The target is the FAD assembly factor SdhE from Gammaproteobacteria bacterium, possibly one domain of it: MLNELEKKILWQCRRGLWELDAILIPFVEKCFSSLDDSEITQFRELLSYEDIELFDILVNKKEFEDKALGSMVAKIIEFQNSSLGVKN

The starting binder, a minibinder of 91 residues: PSEAEKERAIERIKRLMIRAASKAKREYLESPDIDLALLDRMEREAERRMEAVAGRVPSPEVEKALRWYRSLLRRNFAIIRALMLARRAAQ

Folding the sequences together gives this model.
Amino acid sequence: MLNELEKKILWQCRRGLWELDAILIPFVEKCFSSLDDSEITQFRELLSYEDIELFDILVNKKEFEDKALGSMVAKIIEFQNSSLGVKN
Amino acid sequence: PSEAEKERAIERIKRLMIRAASKAKREYLESPDIDLALLDRMEREAERRMEAVAGRVPSPEVEKALRWYRSLLRRNFAIIRALMLARRAAQ
Repeated sequence: MLNELEKKILWQCRRGLWELDAILIPFVEKCFSSLDDSEITQFRELLSYEDIELFDILVNKKEFEDKALGSMVAKIIEFQNSSLGVKN
Repeated sequence: PSEAEKERAIERIKRLMIRAASKAKREYLESPDIDLALLDRMEREAERRMEAVAGRVPSPEVEKALRWYRSLLRRNFAIIRALMLARRAAQ
């Protein structure tokens, strides 16, 4: 069941922009097994956002107003920073 | 220009970039043998449209946004070209 859920989530990480794929797919591949059920639910809800919204949140790193999903966004951004090295 | 005009221009530039990059990615995935001349034309047309929006609302903020989104547009198209070259090399 978890392998099928992870595959479905990976499919949903394929977006219209290569920048989004490059952020979301490695996060799932490396971090999905360490997410608890609440975090998985948050990630799936985040994937329901449109590409324009995800781009603003993950690429432009604009403030995210949905407090419930904010910790998941922070986790994704922290993973991205550790993978690319620390940026100012 | 007013803050509202600048915000709308930046949003429009972002949408033009995302729409063009997304269309190019979709077309590549559906037909990986697309013409490089077509890709060049798509990229330049998107750049022209983004630049036209910025030209109607001249400001440091809009110009900074234009440079940022233009660089992202160029990177998205470069990825498609790199994938096409890698695919041809594997054949």

Every structure and every binding outcome described here is computed; no laboratory measurement of affinity backs any of them.

The first variant carries N76V. N76 sits on the binder's helix 3, where its side chain hydrogen-bonds to the backbone of the target's W18 and to the target's E19, and also rests against W18. Relative to the baseline, here the starting design, the predicted affinity of this binder for the target is sharply lowered. The model finds no reliable placement for V76, so its new contacts can't be read. A likely reason is that valine, lacking a polar group, can't replace either hydrogen bond. The baseline stays as it was.

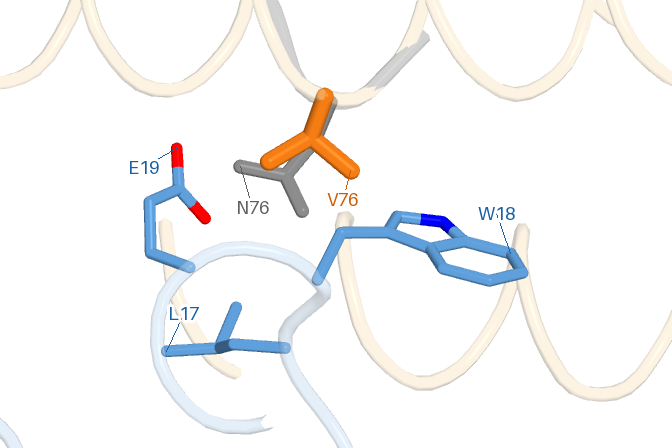
N76V laid onto the earlier design's pose, with the old side chain in gray, the new one in orange and target residues L17, W18 and E19 in blue. Only one of the repeated predictions is pictured each time, with dashes for its possible hydrogen bonds; the discussion ignores those that don't recur across predictions.

Next comes R15Y, on helix 1 of the binder. R15 lies against I52 of the target and makes no other listed contact. Applied to this binder, the substitution is predicted to be neutral for binding the target. Y15 only grazes I52, while nearby the binder's E11 gains a salt bridge with the target's K62 and K14 gains contact with I52; L72 lets go of E19. These small gains and losses may simply offset each other. The baseline is unchanged.

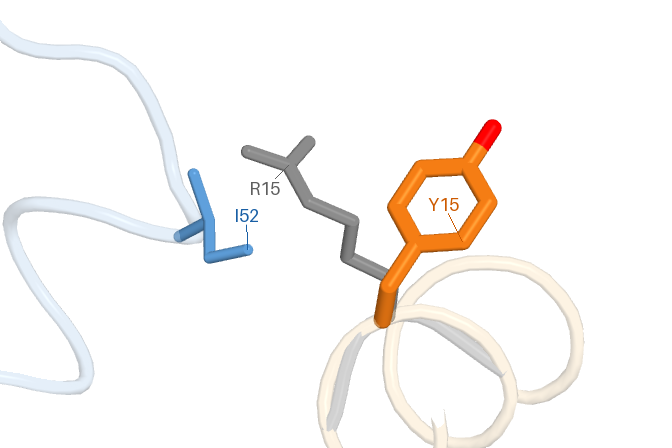
R15Y beside target residue I52.

The next variant pairs two substitutions on helix 3, W68Y and I80F. W68 hydrogen-bonds to the target's N60, and I80 packs against the target's W18. Scored together, their predicted verdict is neutral. Y68 loses the hydrogen bond and makes only slight contact with F55 and V59, F80 finds no lasting contact, and N76 no longer packs on W18. M17 does pick up contact with L17, but the listed contacts, mostly losses, don't explain why the prediction holds steady. Neither substitution is kept.

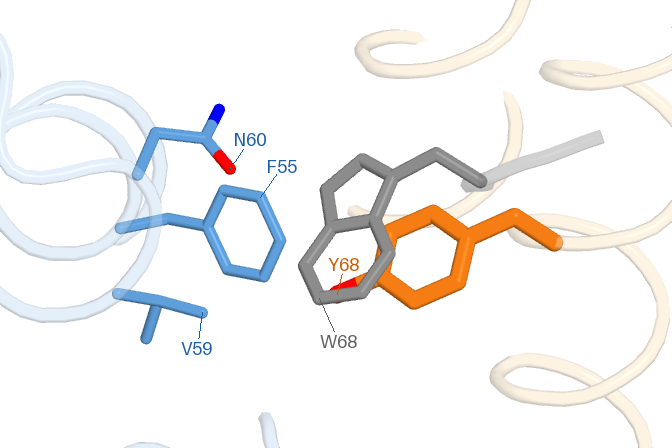
W68Y near target residues F55, V59 and N60.

M17Q returns to helix 1. M17 packs against the aromatic ring of the target's F55. It is M17Q alone whose consequences are reported here: predicted binding worsens greatly. No trustworthy pose emerges for Q17, so the reason has to come from general chemistry: glutamine's polar end is probably a poor exchange for methionine's greasy one against a phenylalanine. The baseline remains the starting design.

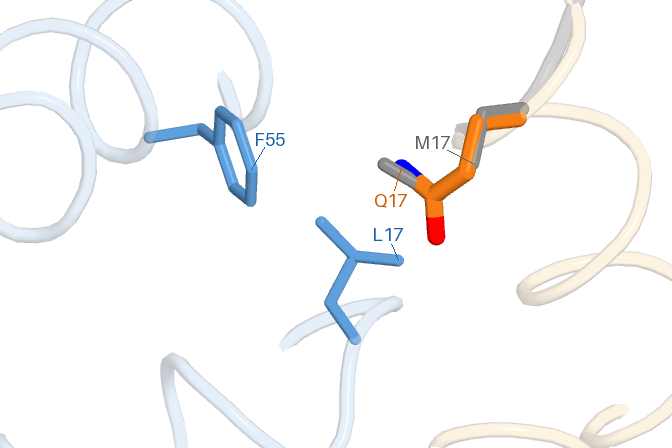
M17Q laid onto the earlier design's pose, with target residues L17 and F55.

Two more helix 1 positions change together in I18L, A21V. I18 packs on L17, I52 and F55 of the target, while A21 lightly touches G16 and L17. Relative to the baseline, the predicted affinity of this binder is lowered. L18 keeps L17 and I52 but loses F55; V21 now packs on L17, and K14 gains I52. The lost F55 contact may matter, as may the extra bulk of valine beside the target's G16, but the pair can't be untangled. Neither substitution is carried forward.

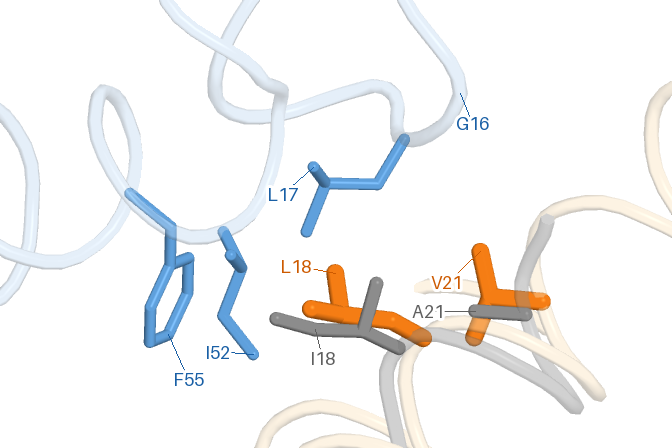
I18L and A21V near target residues G16, L17, I52 and F55.

W68R tests helix 3 again at the position where tryptophan hydrogen-bonds to the target's N60. Applied to this binder, the substitution is predicted to be strongly beneficial for binding the target. R68 makes the same listed contact, a hydrogen bond to N60, so the contacts don't account for the size of the gain. What changes is the character of the side chain: a large aromatic gives way to a flexible, positively charged one. W68R is kept, and the design carrying it becomes the baseline.

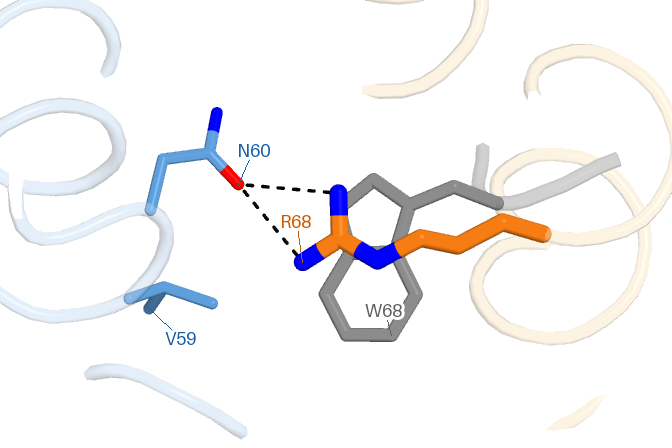
W68R near target residues V59 and N60.

On that new baseline, A21T and R75N are made together. A21, on helix 1, brushes the target's G16 and L17; R75, on helix 3, brushes E19. Scored as a pair, their predicted verdict is a large loss. Neither new side chain has a dependable position in the model. Threonine is bulkier than alanine, and asparagine gives up arginine's positive charge near an acidic residue, so either could contribute; the variant can't say which does. Both are dropped.

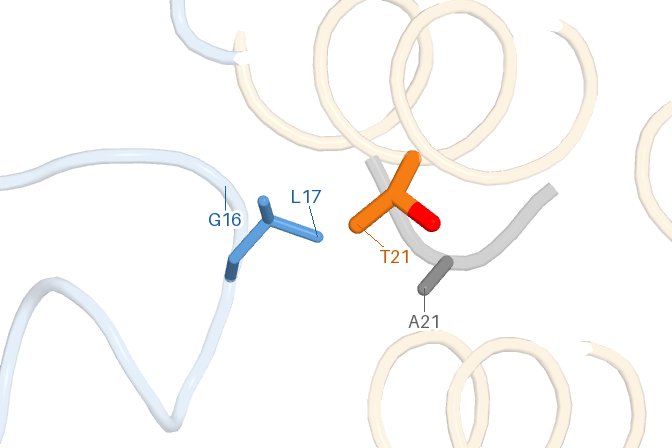
A21T near target residues G16 and L17.

N76Q goes back to the position where asparagine hydrogen-bonds to the backbone of W18 and to E19 while packing on W18. It is this one-carbon extension whose consequences are reported here: predicted binding worsens greatly. Q76 keeps both hydrogen bonds and gains contact with L17, but it no longer packs on W18, and L72 loses E19. Keeping the polar contacts is evidently not enough in the model; the longer side chain may cost the fit against W18. N76 stays.

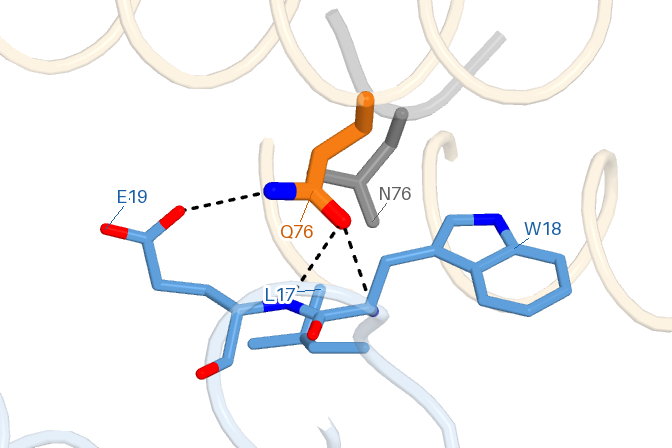
N76Q near target residues L17, W18 and E19.

I80L changes only the branching of a greasy side chain on helix 3, where I80 packs on W18. Relative to the baseline, the predicted affinity is neither raised nor lowered. L80 barely reaches W18, yet nothing is lost overall, which suggests that the isoleucine's packing here contributes little. The baseline keeps I80.

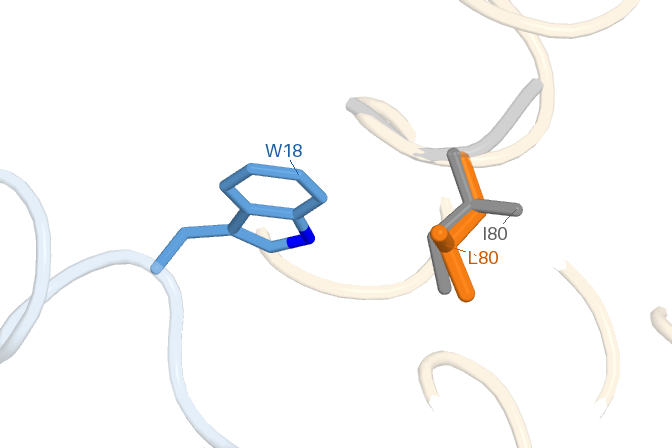
I80L near target residue W18.

I80T puts a smaller, polar side chain at the same place, again where isoleucine packs on W18. Applied to this binder, it is predicted to be beneficial for binding the target. T80 forms a hydrogen bond to W18, although L72 loses its contact with E19. The likely reason is that threonine's hydroxyl offers W18 a polar partner, which neither isoleucine nor leucine can. I80T is kept, and the baseline now carries R68 and T80.

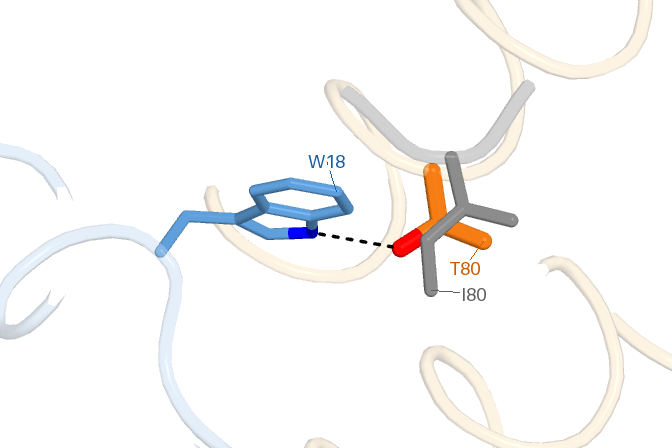
I80T near target residue W18.

L72F and N76E arrive together on helix 3. L72 now packs only on F55, while N76 still holds the backbone of W18, the E19 side chain and the face of W18. Scored as a pair, their predicted verdict is a gain. F72 reaches E19, F55 and V59. E76 packs on L17 and W18 and hydrogen-bonds to the backbone of both W18 and E19, although its negative charge lies close to that of E19. The broader aromatic contact and the added backbone bond could each help, but the variant doesn't separate them. Both substitutions are kept, and this design becomes the baseline.

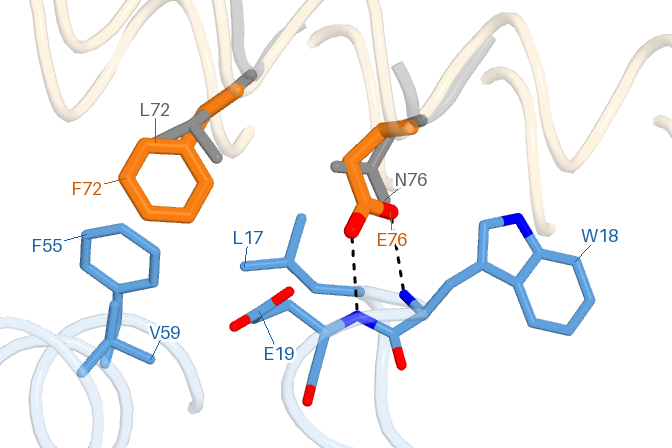
N76E and L72F near target residues L17, W18, E19, F55 and V59.

K25S on helix 1 is combined with Y69M on helix 3. K25 forms a salt bridge with the target's D21, hydrogen-bonds to the backbone of R15, and packs on G16, L17 and W18. Y69 packs on F55 and hydrogen-bonds to N60. It is this pair whose consequences are reported here: predicted binding worsens greatly. The model offers no dependable pose for either replacement. Serine is too short and uncharged to restore the salt bridge, and methionine has no hydroxyl for N60, so both may be at fault. The baseline is unchanged.

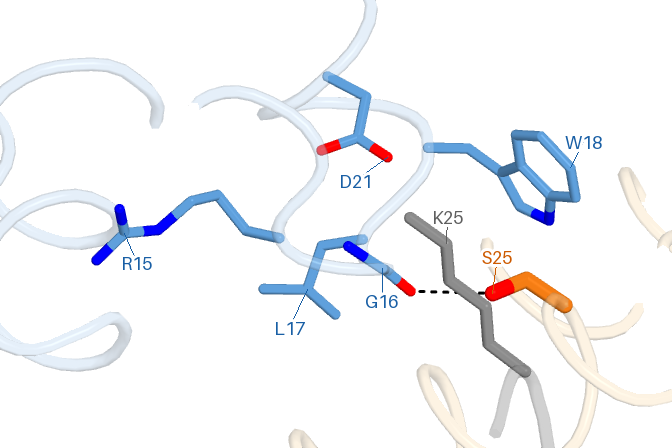
K25S near target residues R15, G16, L17, W18 and D21.

E76K reverses a charge. E76 packs on L17 and W18 and hydrogen-bonds to the backbone of W18 and E19, with its like charge near E19. Relative to the baseline, the predicted affinity is sharply lowered. Charge alone would suggest the opposite, since lysine should be drawn to E19. The model has no reliable placement for K76, so the contacts leave this result unexplained. E76 stays.

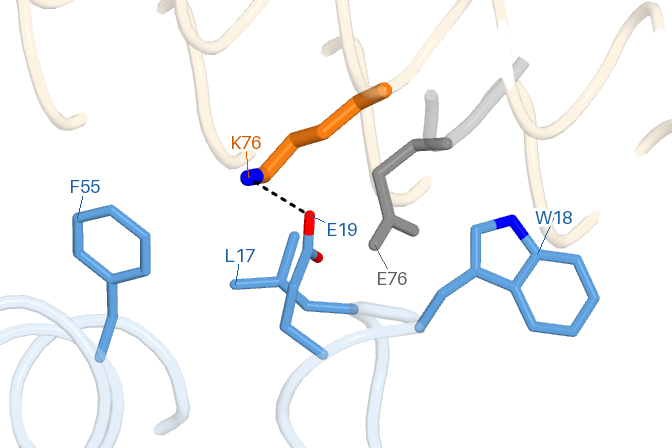
E76K near target residues L17, W18, E19 and F55.

K14T, on helix 1, is paired with L83S, on helix 3. K14 forms a salt bridge with the target's D56 and packs on I52 and F55, though it lies near the like-charged K62; L83 packs on W18. Applied to this binder, the pair is predicted to be detrimental to binding the target. T14 still packs on I52 and F55 but has no charge to pair with D56, and S83 barely meets W18. The lost salt bridge and the lost greasy contact are both plausible causes, and they can't be told apart. Neither is kept.

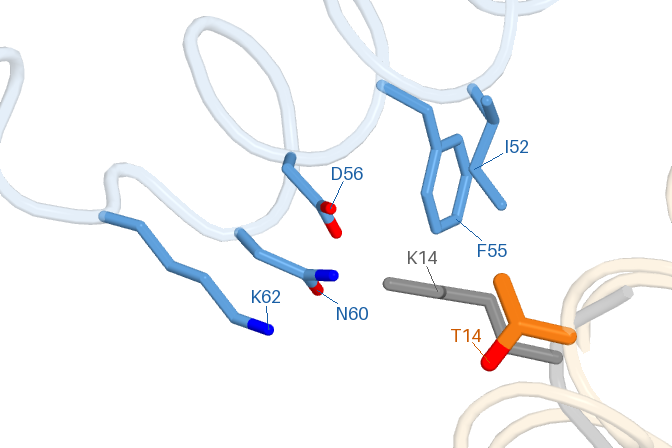
K14T near target residues I52, F55, D56, N60 and K62.

F72H and I79F are both on helix 3. F72 packs on E19, F55 and V59, and I79 packs on W18. Scored together, their predicted verdict is neutral. H72 trades the V59 contact for a hydrogen bond to E19 while still packing on F55, and F79 still packs on W18. The polar gain may balance the lost packing. The baseline keeps F72 and I79.

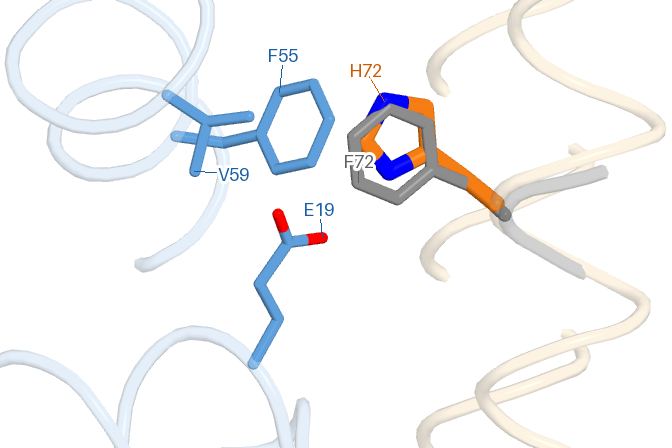
F72H near target residues E19, F55 and V59.

R15N revisits the helix 1 position where arginine packs on I52. It is this substitution whose consequences are reported here: predicted binding holds. N15 hardly touches I52, and K14 also loses its contact there. As with tyrosine at this position, weaker contact with I52 brings no predicted penalty, so this contact probably counts for little. R15 stays.

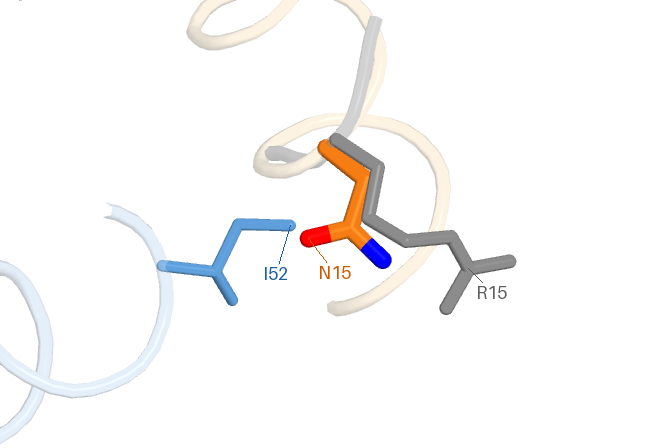
R15N near target residue I52.

The best design overall is therefore the starting binder with W68R, I80T, L72F and N76E, and its predicted binding is far better than the start's: PSEAEKERAIERIKRLMIRAASKAKREYLESPDIDLALLDRMEREAERRMEAVAGRVPSPEVEKALRRYRSFLRREFAITRALMLARRAAQ

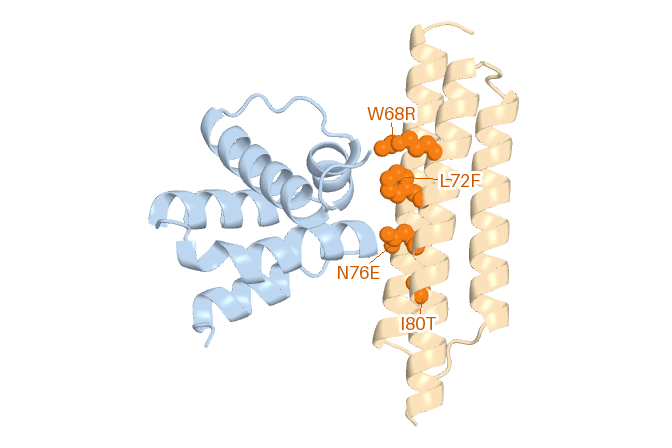
The whole final complex, with the target in pale blue, the binder in pale orange and the side chains that differ from the start as orange spheres.

What the predictions favor is a binder that meets this target with two helices. On helix 1, a greasy residue belongs at 17, against F55, and glutamine there is to be avoided. Lysines at 14 and 25 answer the acidic D56 and D21; the variants that removed them fared worse, though each also carried a second change. Position 21 is best left as small alanine, with the same caution, and isoleucine at 18 is the safer choice. Position 15 is tolerant.

On helix 3, position 76 is the most demanding. It wants a side chain that both hydrogen-bonds to the backbone around W18 and packs on W18: asparagine serves, and glutamate does so in the best design, while valine, glutamine and lysine are all predicted to be much worse. Position 80 favors threonine, which can hydrogen-bond to W18, over purely greasy residues. Position 68 favors arginine near N60, for reasons the contacts don't show. Position 72 suits a ring that packs on F55, with phenylalanine and histidine seeming interchangeable, although neither was tried alone. Tyrosine at 69 and leucine at 83 are worth keeping, but the evidence for each comes from a paired change.